The target is a DUF5678 domain-containing protein from the TACK group, possibly a single domain of it: MSEILVLFDEYDKNWSWFMEHYEELAERFDGEFVAIYQQRVVDHEKDIGSLMKRIRKKYPLGQVLVEFVSKEKLAFII

The starting binder is an 87-residue miniprotein: MALWVWDDDSSILITQRAGSDGIVLATVLPPSEKYESLARKLRDANYVVSDENGKVIRVYRRVGSDKLTEEEAEEAFQDLVDTVLSR

Folding the sequences together gives this model.
Amino acid sequence: MSEILVLFDEYDKNWSWFMEHYEELAERFDGEFVAIYQQRVVDHEKDIGSLMKRIRKKYPLGQVLVEFVSKEKLAFII
Amino acid sequence: MALWVWDDDSSILITQRAGSDGIVLATVLPPSEKYESLARKLRDANYVVSDENGKVIRVYRRVGSDKLTEEEAEEAFQDLVDTVLSR
């Protein structure tokens, strides 16, 4: 069963923070998914399923940004 | 404004952000074993798919003229979610 969406201004703030810091995050967490809450990385993992199991227990899901970072693929960030 | 779905059964995260010019960027984060089939399914459904790393699927689409209404954004997102999560 899929969980239905929640809209939050905090998610947009986390996205802006992610975009601003992308190169640093890619350098530190290359090849991983990062979870961003309140404009800081609170968890990271190579496997999305494992990461989300932890994140959904700790944080309001609509307020956490999860994204993949890579040194090789900066073209996705606009 | 962002839209958000996590599906426990498939372990897929789907998010969507809408721009002011009617362009929507959606992000699909699948388990690695589902990546290739999902990317193909989305292209077959005529989504504009961009991905170069085998981990993240980015979907771009135009769903309105100048600015999406909340209803238009939700409808577009539901269509994407249905496509991603259907057989």
């Amino acid at each position: 069963m899929s969980e239905i969406l929640v809209l939050f201004d905090e998610y947009d703030k986390n996205w802006s923070w992610f975009m601003e810091h992308y190169e640093e995050l890619a350098e530190r967490f290359d090849g991983e998914f990062v979870a961003i809450y309140q404009q800081r990385v609170v968890d990271h993992e190579k496997d999305i399923g494992s990461l989300m199991k932890r994140i959904r227990k700790k944080y309001p899901l609509g307020q956490v940004l999860v994204e993949f970072v890579s040194k090789e693929k900066l073209a996705f960030i606009i | 404004m962002a839209l958000w779905v996590w599906d426990d059964d498939s372990s897929i995260l789907i998010t969507q952000r809408a721009g002011s010019d009617g362009i929507v960027l959606a992000t699909v984060l699948p388990p690695s074993e589902k990546y290739e089939s999902l990317a193909r399914k989305l292209r077959d459904a005529n989504y504009v798919v961009s991905d170069e790393n085998g981990k993240v699927i980015r979907v771009y689409r135009r769903v309105g003229s100048d600015k999406l209404t909340e209803e238009e954004a939700e409808e577009a997102f539901q269509d994407l979610v249905d496509t991603v999560l259907s057989r």

The site combines the target's N-terminal loop, helical residues such as Y11, W15, I48 and M52, and strand residues including F33, V66 and F68. The binder meets it mainly with its strands, through nonpolar packing and salt bridges. All structures and binding effects described here come from computation, not experiment. Each design is compared with the parent, the best design up to that point.

The first design, R17Q/L29G, is predicted to underperform the parent. Binder R17 forms a salt bridge with target D12 and lies against W15, while binder L29, on strand 3, packs against target F33, I48 and V66. Glutamine lacks the charge and glycine has no side chain, so either loss could matter. The variant has no reliable placement on the target.

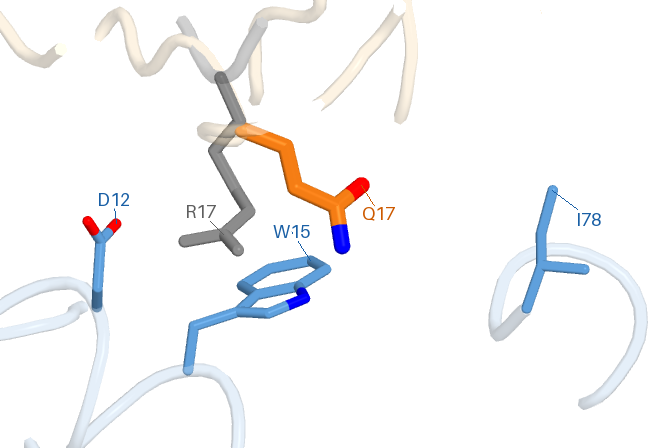
R17Q laid onto the parent's pose near target D12, W15 and I78, with the old side chain gray, the new one orange and target residues blue. These views use one predicted model apiece and draw its polar contacts as dashes; the discussion ignores those that don't recur across predictions.

In complex with the target, L3K/L13K is computed to reduce affinity. Binder L3, on strand 1, only grazes target L5 and L7, but L13, on strand 2, rests on target V66. The variant's binding mode is uncertain, though placing charged lysines beside these nonpolar residues is a plausible penalty.

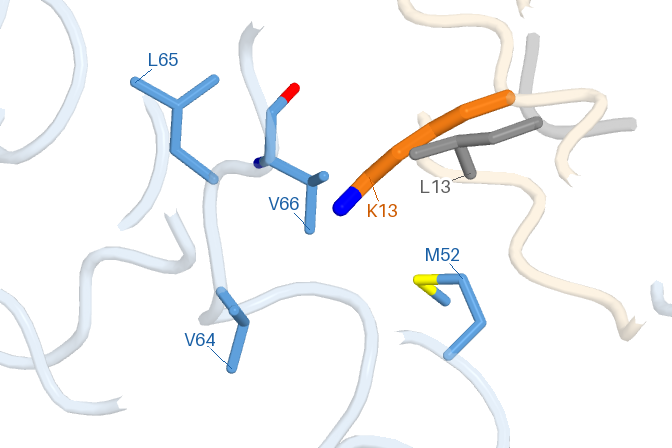
L13K laid onto the parent's pose near target M52, V64, L65 and V66.

According to the prediction, E52M/F77E makes the binder worse at holding the target, and no dependable complex emerges. Binder E52, on strand 4, pairs with target K73 and packs against F76; methionine cannot supply that salt bridge. Binder F77, in helix 2, has no stable target contact, so a charge there might instead disturb the binder's own packing.

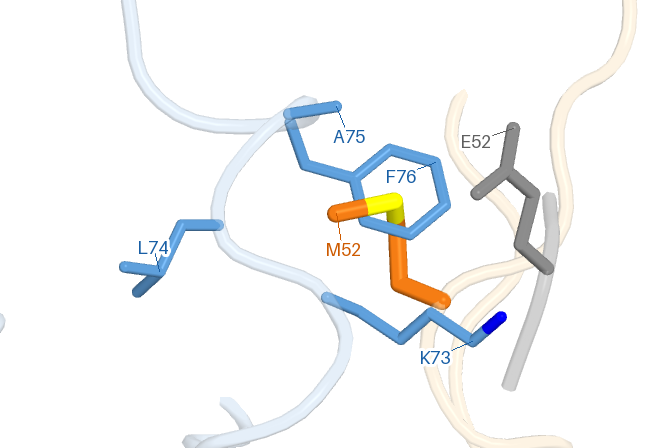
E52M laid onto the parent's pose near target K73, L74, A75 and F76.

If S11Q/D51E is applied, predicted binding goes up sharply. Both edits lengthen a polar side chain. Binder position 11, on strand 2, brushes target I48 and G49 before and after, and position 51, on strand 4, makes no consistent contact in either form. The contacts do not explain the gain. This design becomes the parent.

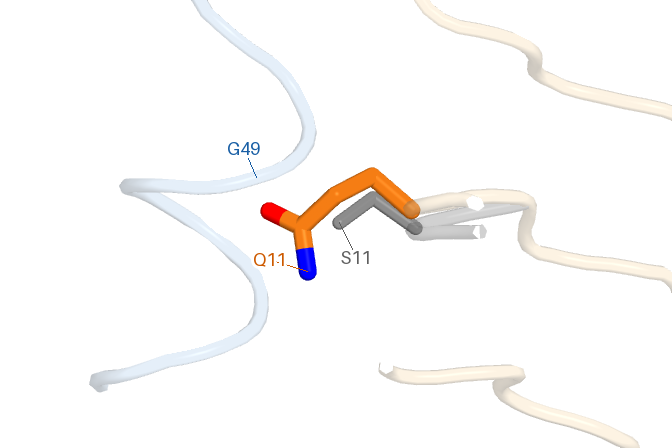
S11Q beside target G49.

Put simply, L29E/N53Q is expected to make the binder stick much less tightly. Binder L29 sits against the hydrophobic patch of target F33, I48 and V66, where a carboxylate would probably shed water without finding a partner. Binder N53, on strand 4, packs against target F68, and the longer glutamine may fit differently. The new arrangement is too uncertain to separate these effects.

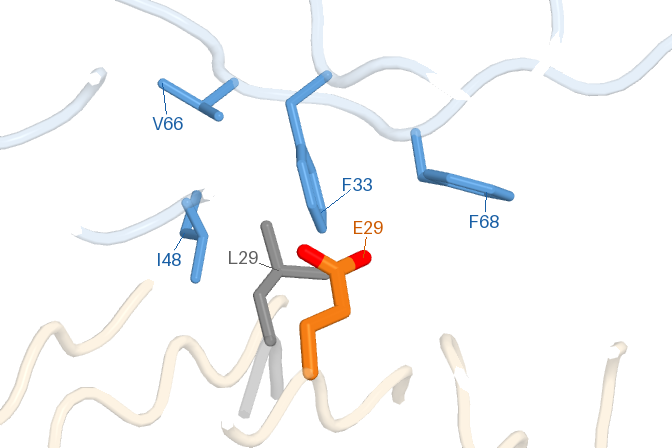
L29E with target F33, I48, V66 and F68.

Set against the parent, D8E/A18P falls short in predicted binding. Binder loop position 8 forms a salt bridge with target R56 as either aspartate or glutamate, and position 18 stays clear of the target. These contacts offer no explanation, although proline, lacking a backbone NH, may unsettle strand 2.

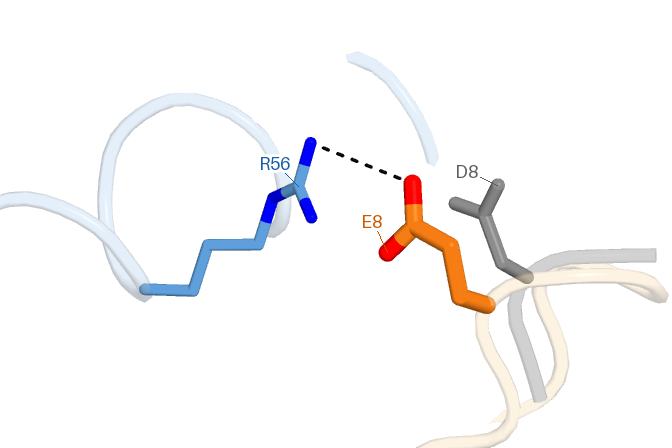
D8E beside target R56.

The M1V/K55M variant is modelled as strongly affinity-reducing, with no trustworthy pose. Binder M1 makes only glancing contact with target F8, whereas K55, in a loop, packs against target F68. Methionine could imitate lysine's hydrocarbon stem but not its charged tip, which may matter, though the valine cannot be excluded as the cause.

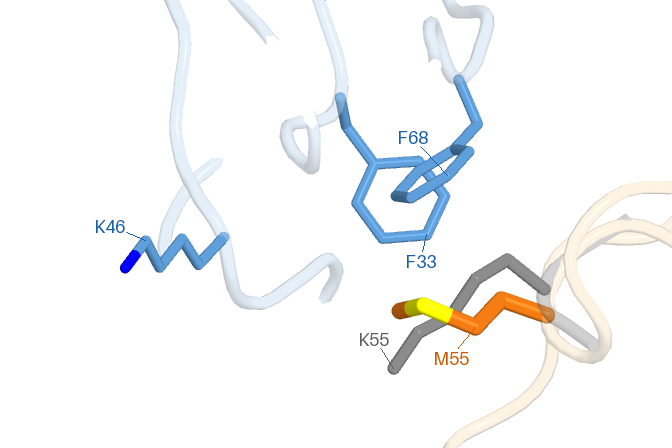
K55M laid onto the parent's pose near target F33, K46 and F68.

The prediction for W4N/E52A is a poorer hold on the target. Binder W4, on strand 1, packs against target M52 and L61 and hydrogen-bonds to the L61 backbone. Asparagine gives up these contacts, instead pairing backbone to backbone with target L5 and touching L7. Binder E52 has no stable contact in this parent, and alanine just reaches target K73.

Elsewhere, binder V5 gains packing with target E3, and binder T27 a hydrogen bond to target E67. Binder W6, T15 and L25 lose contacts with target G49, Y11 and W15, respectively. With such a mixed exchange, no single cause stands out.

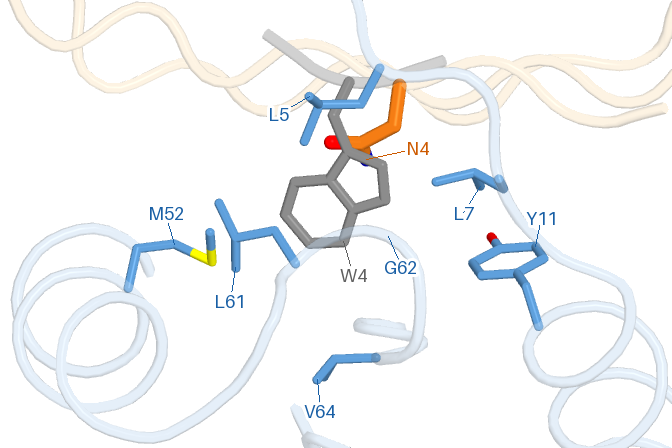
W4N with target L5, L7, Y11, M52 and L61.

With W4E/L25V, computed binding goes up. Glutamate also gives up the tryptophan's contacts with target M52 and L61, and merely skims G62 and V64. On strand 3, valine loses the packing of binder L25 against target W15, and the hydrogen bond from binder T15 to target Y11 disappears. These losses cannot explain an improvement, but they suggest that the tryptophan is dispensable. Both edits pass into the new parent.

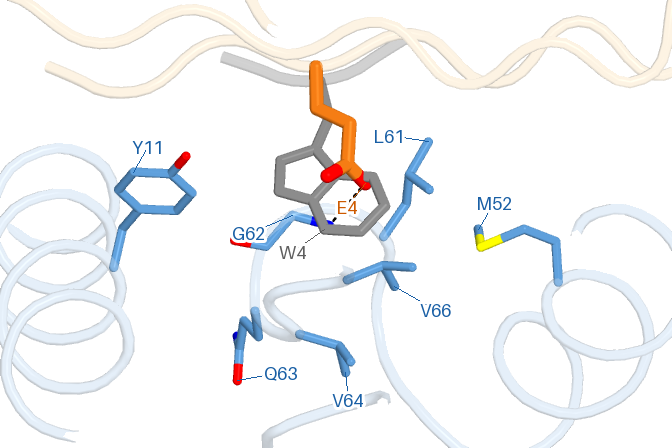
W4E with target M52, L61, G62 and V64.

In plain terms, Q11Y/E52Y is predicted to make the binder cling far less tightly. Binder Q11 lies at the fringe of target I48 and G49, and binder E52 now packs against target F76. Bulky rings may crowd either site, but the variant cannot be placed with enough certainty to tell.

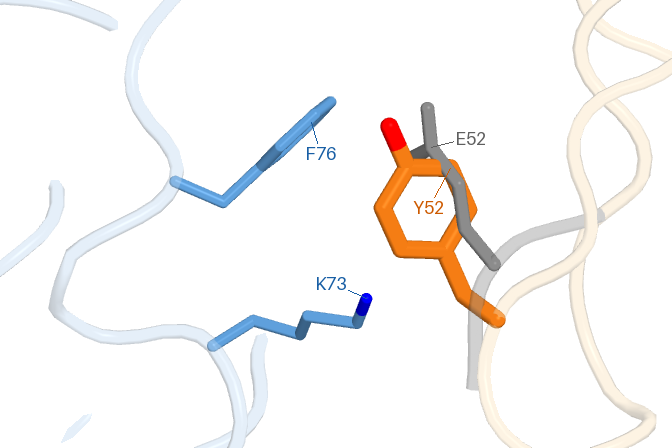
E52Y laid onto the parent's pose near target K73 and F76.

The pair Q11E/R17V underperforms the parent in predicted binding. Binder E11 trades light contact with target I48 and G49 for a salt bridge to K53. Binder R17 had packed against target W15, whereas the short valine only grazes Y11. One reading is that a long side chain against the tryptophan is worth more than the new ion pair.

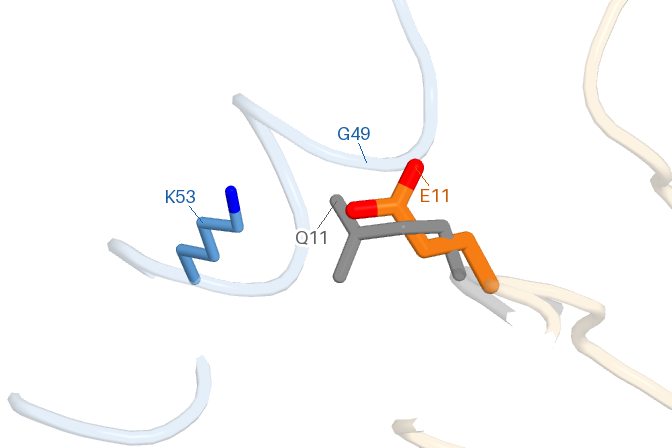
Q11E with target G49 and K53.

For the binder in complex with the target, P30F/V48E is computed to enhance affinity greatly. Binder P30, in the loop after strand 3, lightly touches target I48, and phenylalanine adds only a slight contact with F33. Binder position 48, on strand 4, has no lasting target contact in either form.

Other residues gain packing: binder W6 against target I48, binder T15 against target Y11, and binder L29 against target E67. The benefit may therefore be indirect, a better seating of the sheet, and neither edit can be credited alone. The design is carried forward as the parent.

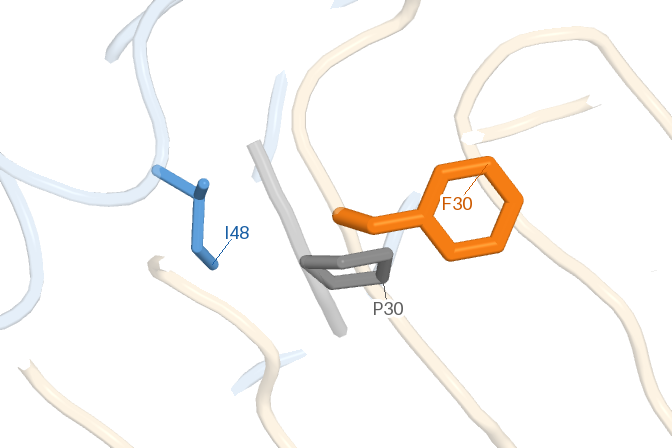
P30F beside target I48.

According to the prediction, L3I/T27Y makes the binder much worse at holding the target. Binder L3 now packs against target I4 and V6, while isoleucine only brushes I4 and L5. On strand 3, binder T27 scarcely meets target E67, and tyrosine reaches W15 and F76.

Binder V5 gains packing with target S2 and E3, but binder D7 exchanges its hydrogen bond to target S2 for simple packing. Binder E51 loses its packing on target K73, and binder R58 its salt bridge with target E67. The new aromatic contacts seem not to repay these disruptions.

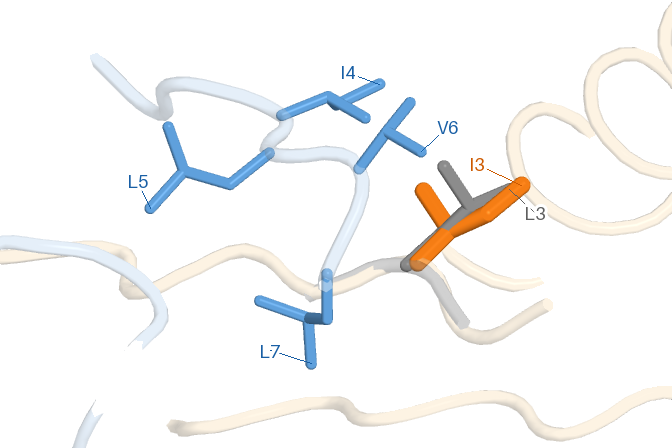
L3I with target I4, L5, V6 and L7.

If A2V/W6M is applied, binding is expected to drop steeply, and no convincing complex forms. Binder A2 makes a backbone hydrogen bond with target L7 and packs against L7 and Y11, where a branched valine may not fit. Binder W6, on strand 1, spreads across target I48, G49, M52 and R56, a surface that slender methionine probably cannot cover.

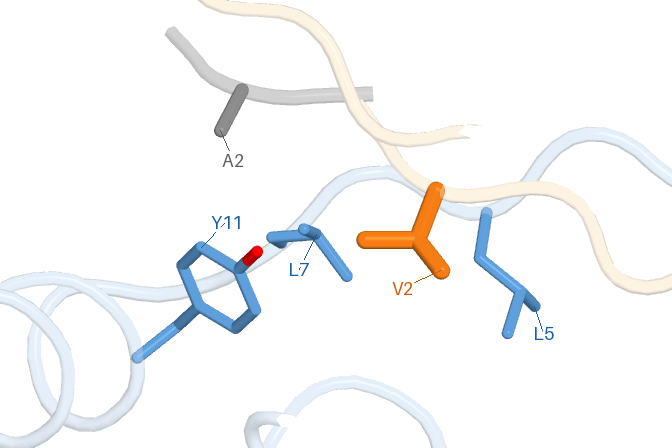
A2V laid onto the parent's pose near target L5, L7 and Y11.

Simply put, M1L/L29K makes the modelled binder stick much less tightly. Binder M1 packs against target V6, and binder L29 against target F33, I48, V66 and E67; neither replacement keeps a stable contact. The binder shifts, pulling its W6 off target I48 and G49 and its N53 off target F68. Glycine, glutamate and lysine at position 29 have all accompanied losses, suggesting a need for nonpolar bulk, although each came with a second edit.

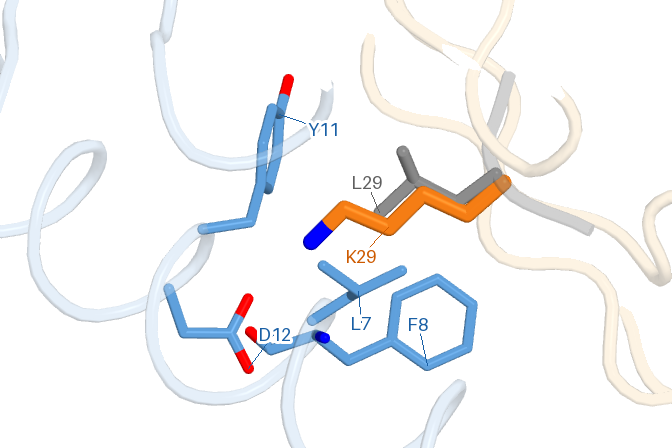
L29K, with the old binder laid onto the new pose, near target L7, F8, Y11 and D12.

Compared with the parent, E4Y/K55V falls behind in predicted binding. Binder E4 here pairs with the backbone of target L5 and packs against L7. Tyrosine keeps both contacts and adds packing on L5 and L61. Valine preserves the packing of binder K55 against target F33 and F68, but loses its hydrogen bond to the target K46 backbone.

Binder D8 gains a salt bridge with target R56, while binder L3, T15 and L29 lose packing on target I4, Y11 and I48, respectively. The lysine's tip may help position the binder, which would also fit K55M, but neither design isolates it.

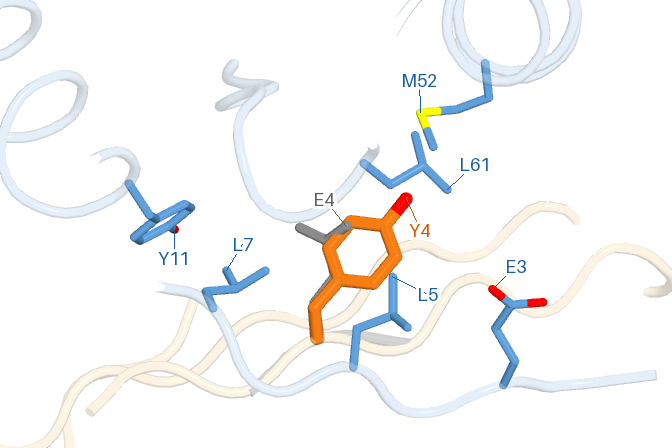
E4Y with target L5, L7, Y11, M52 and L61.

The best design overall carries W4E/S11Q/L25V/P30F/V48E/D51E. It has a confidently modelled interface and is predicted to bind far better than the starting binder.

Its sequence is: MALEVWDDDSQILITQRAGSDGIVVATVLFPSEKYESLARKLRDANYEVSEENGKVIRVYRRVGSDKLTEEEAEEAFQDLVDTVLSR

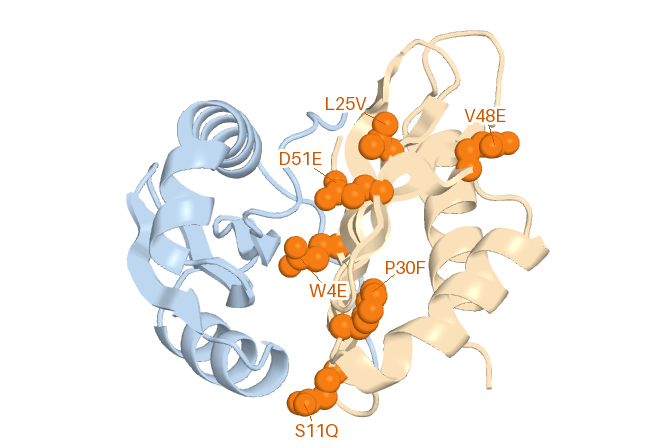
The final complex, with the target pale blue, the binder pale orange and the side chains that differ from the start as orange spheres.

For this target, the predictions favor a binder whose N-terminal segment runs along the target's own, with binder positions 2 and 4 making backbone hydrogen bonds to target L7 and L5. A small residue suits position 2, leucine suits position 3, and position 4 needs no aromatic ring. The hydrophobic center appears to call for a broad aromatic at binder position 6, over target I48, G49 and M52, and leucines at 13 and 29, against target M52, V66, F33 and I48.

Around that center, the favored residues combine reach with a polar tip: binder R17 against target W15, binder K55 across target F33 and F68 to the K46 backbone, and binder E51 and R58 paired with target K73 and E67. Binder Q11, V25, F30 and E48 are worth retaining, though their direct contacts explain little.

The predictions argue against charge at binder positions 13 and 29, against shrinking W6, R17 or K55, and against assuming that an extra ring or salt bridge will help. Since every design changes two residues, each of these preferences remains an inference.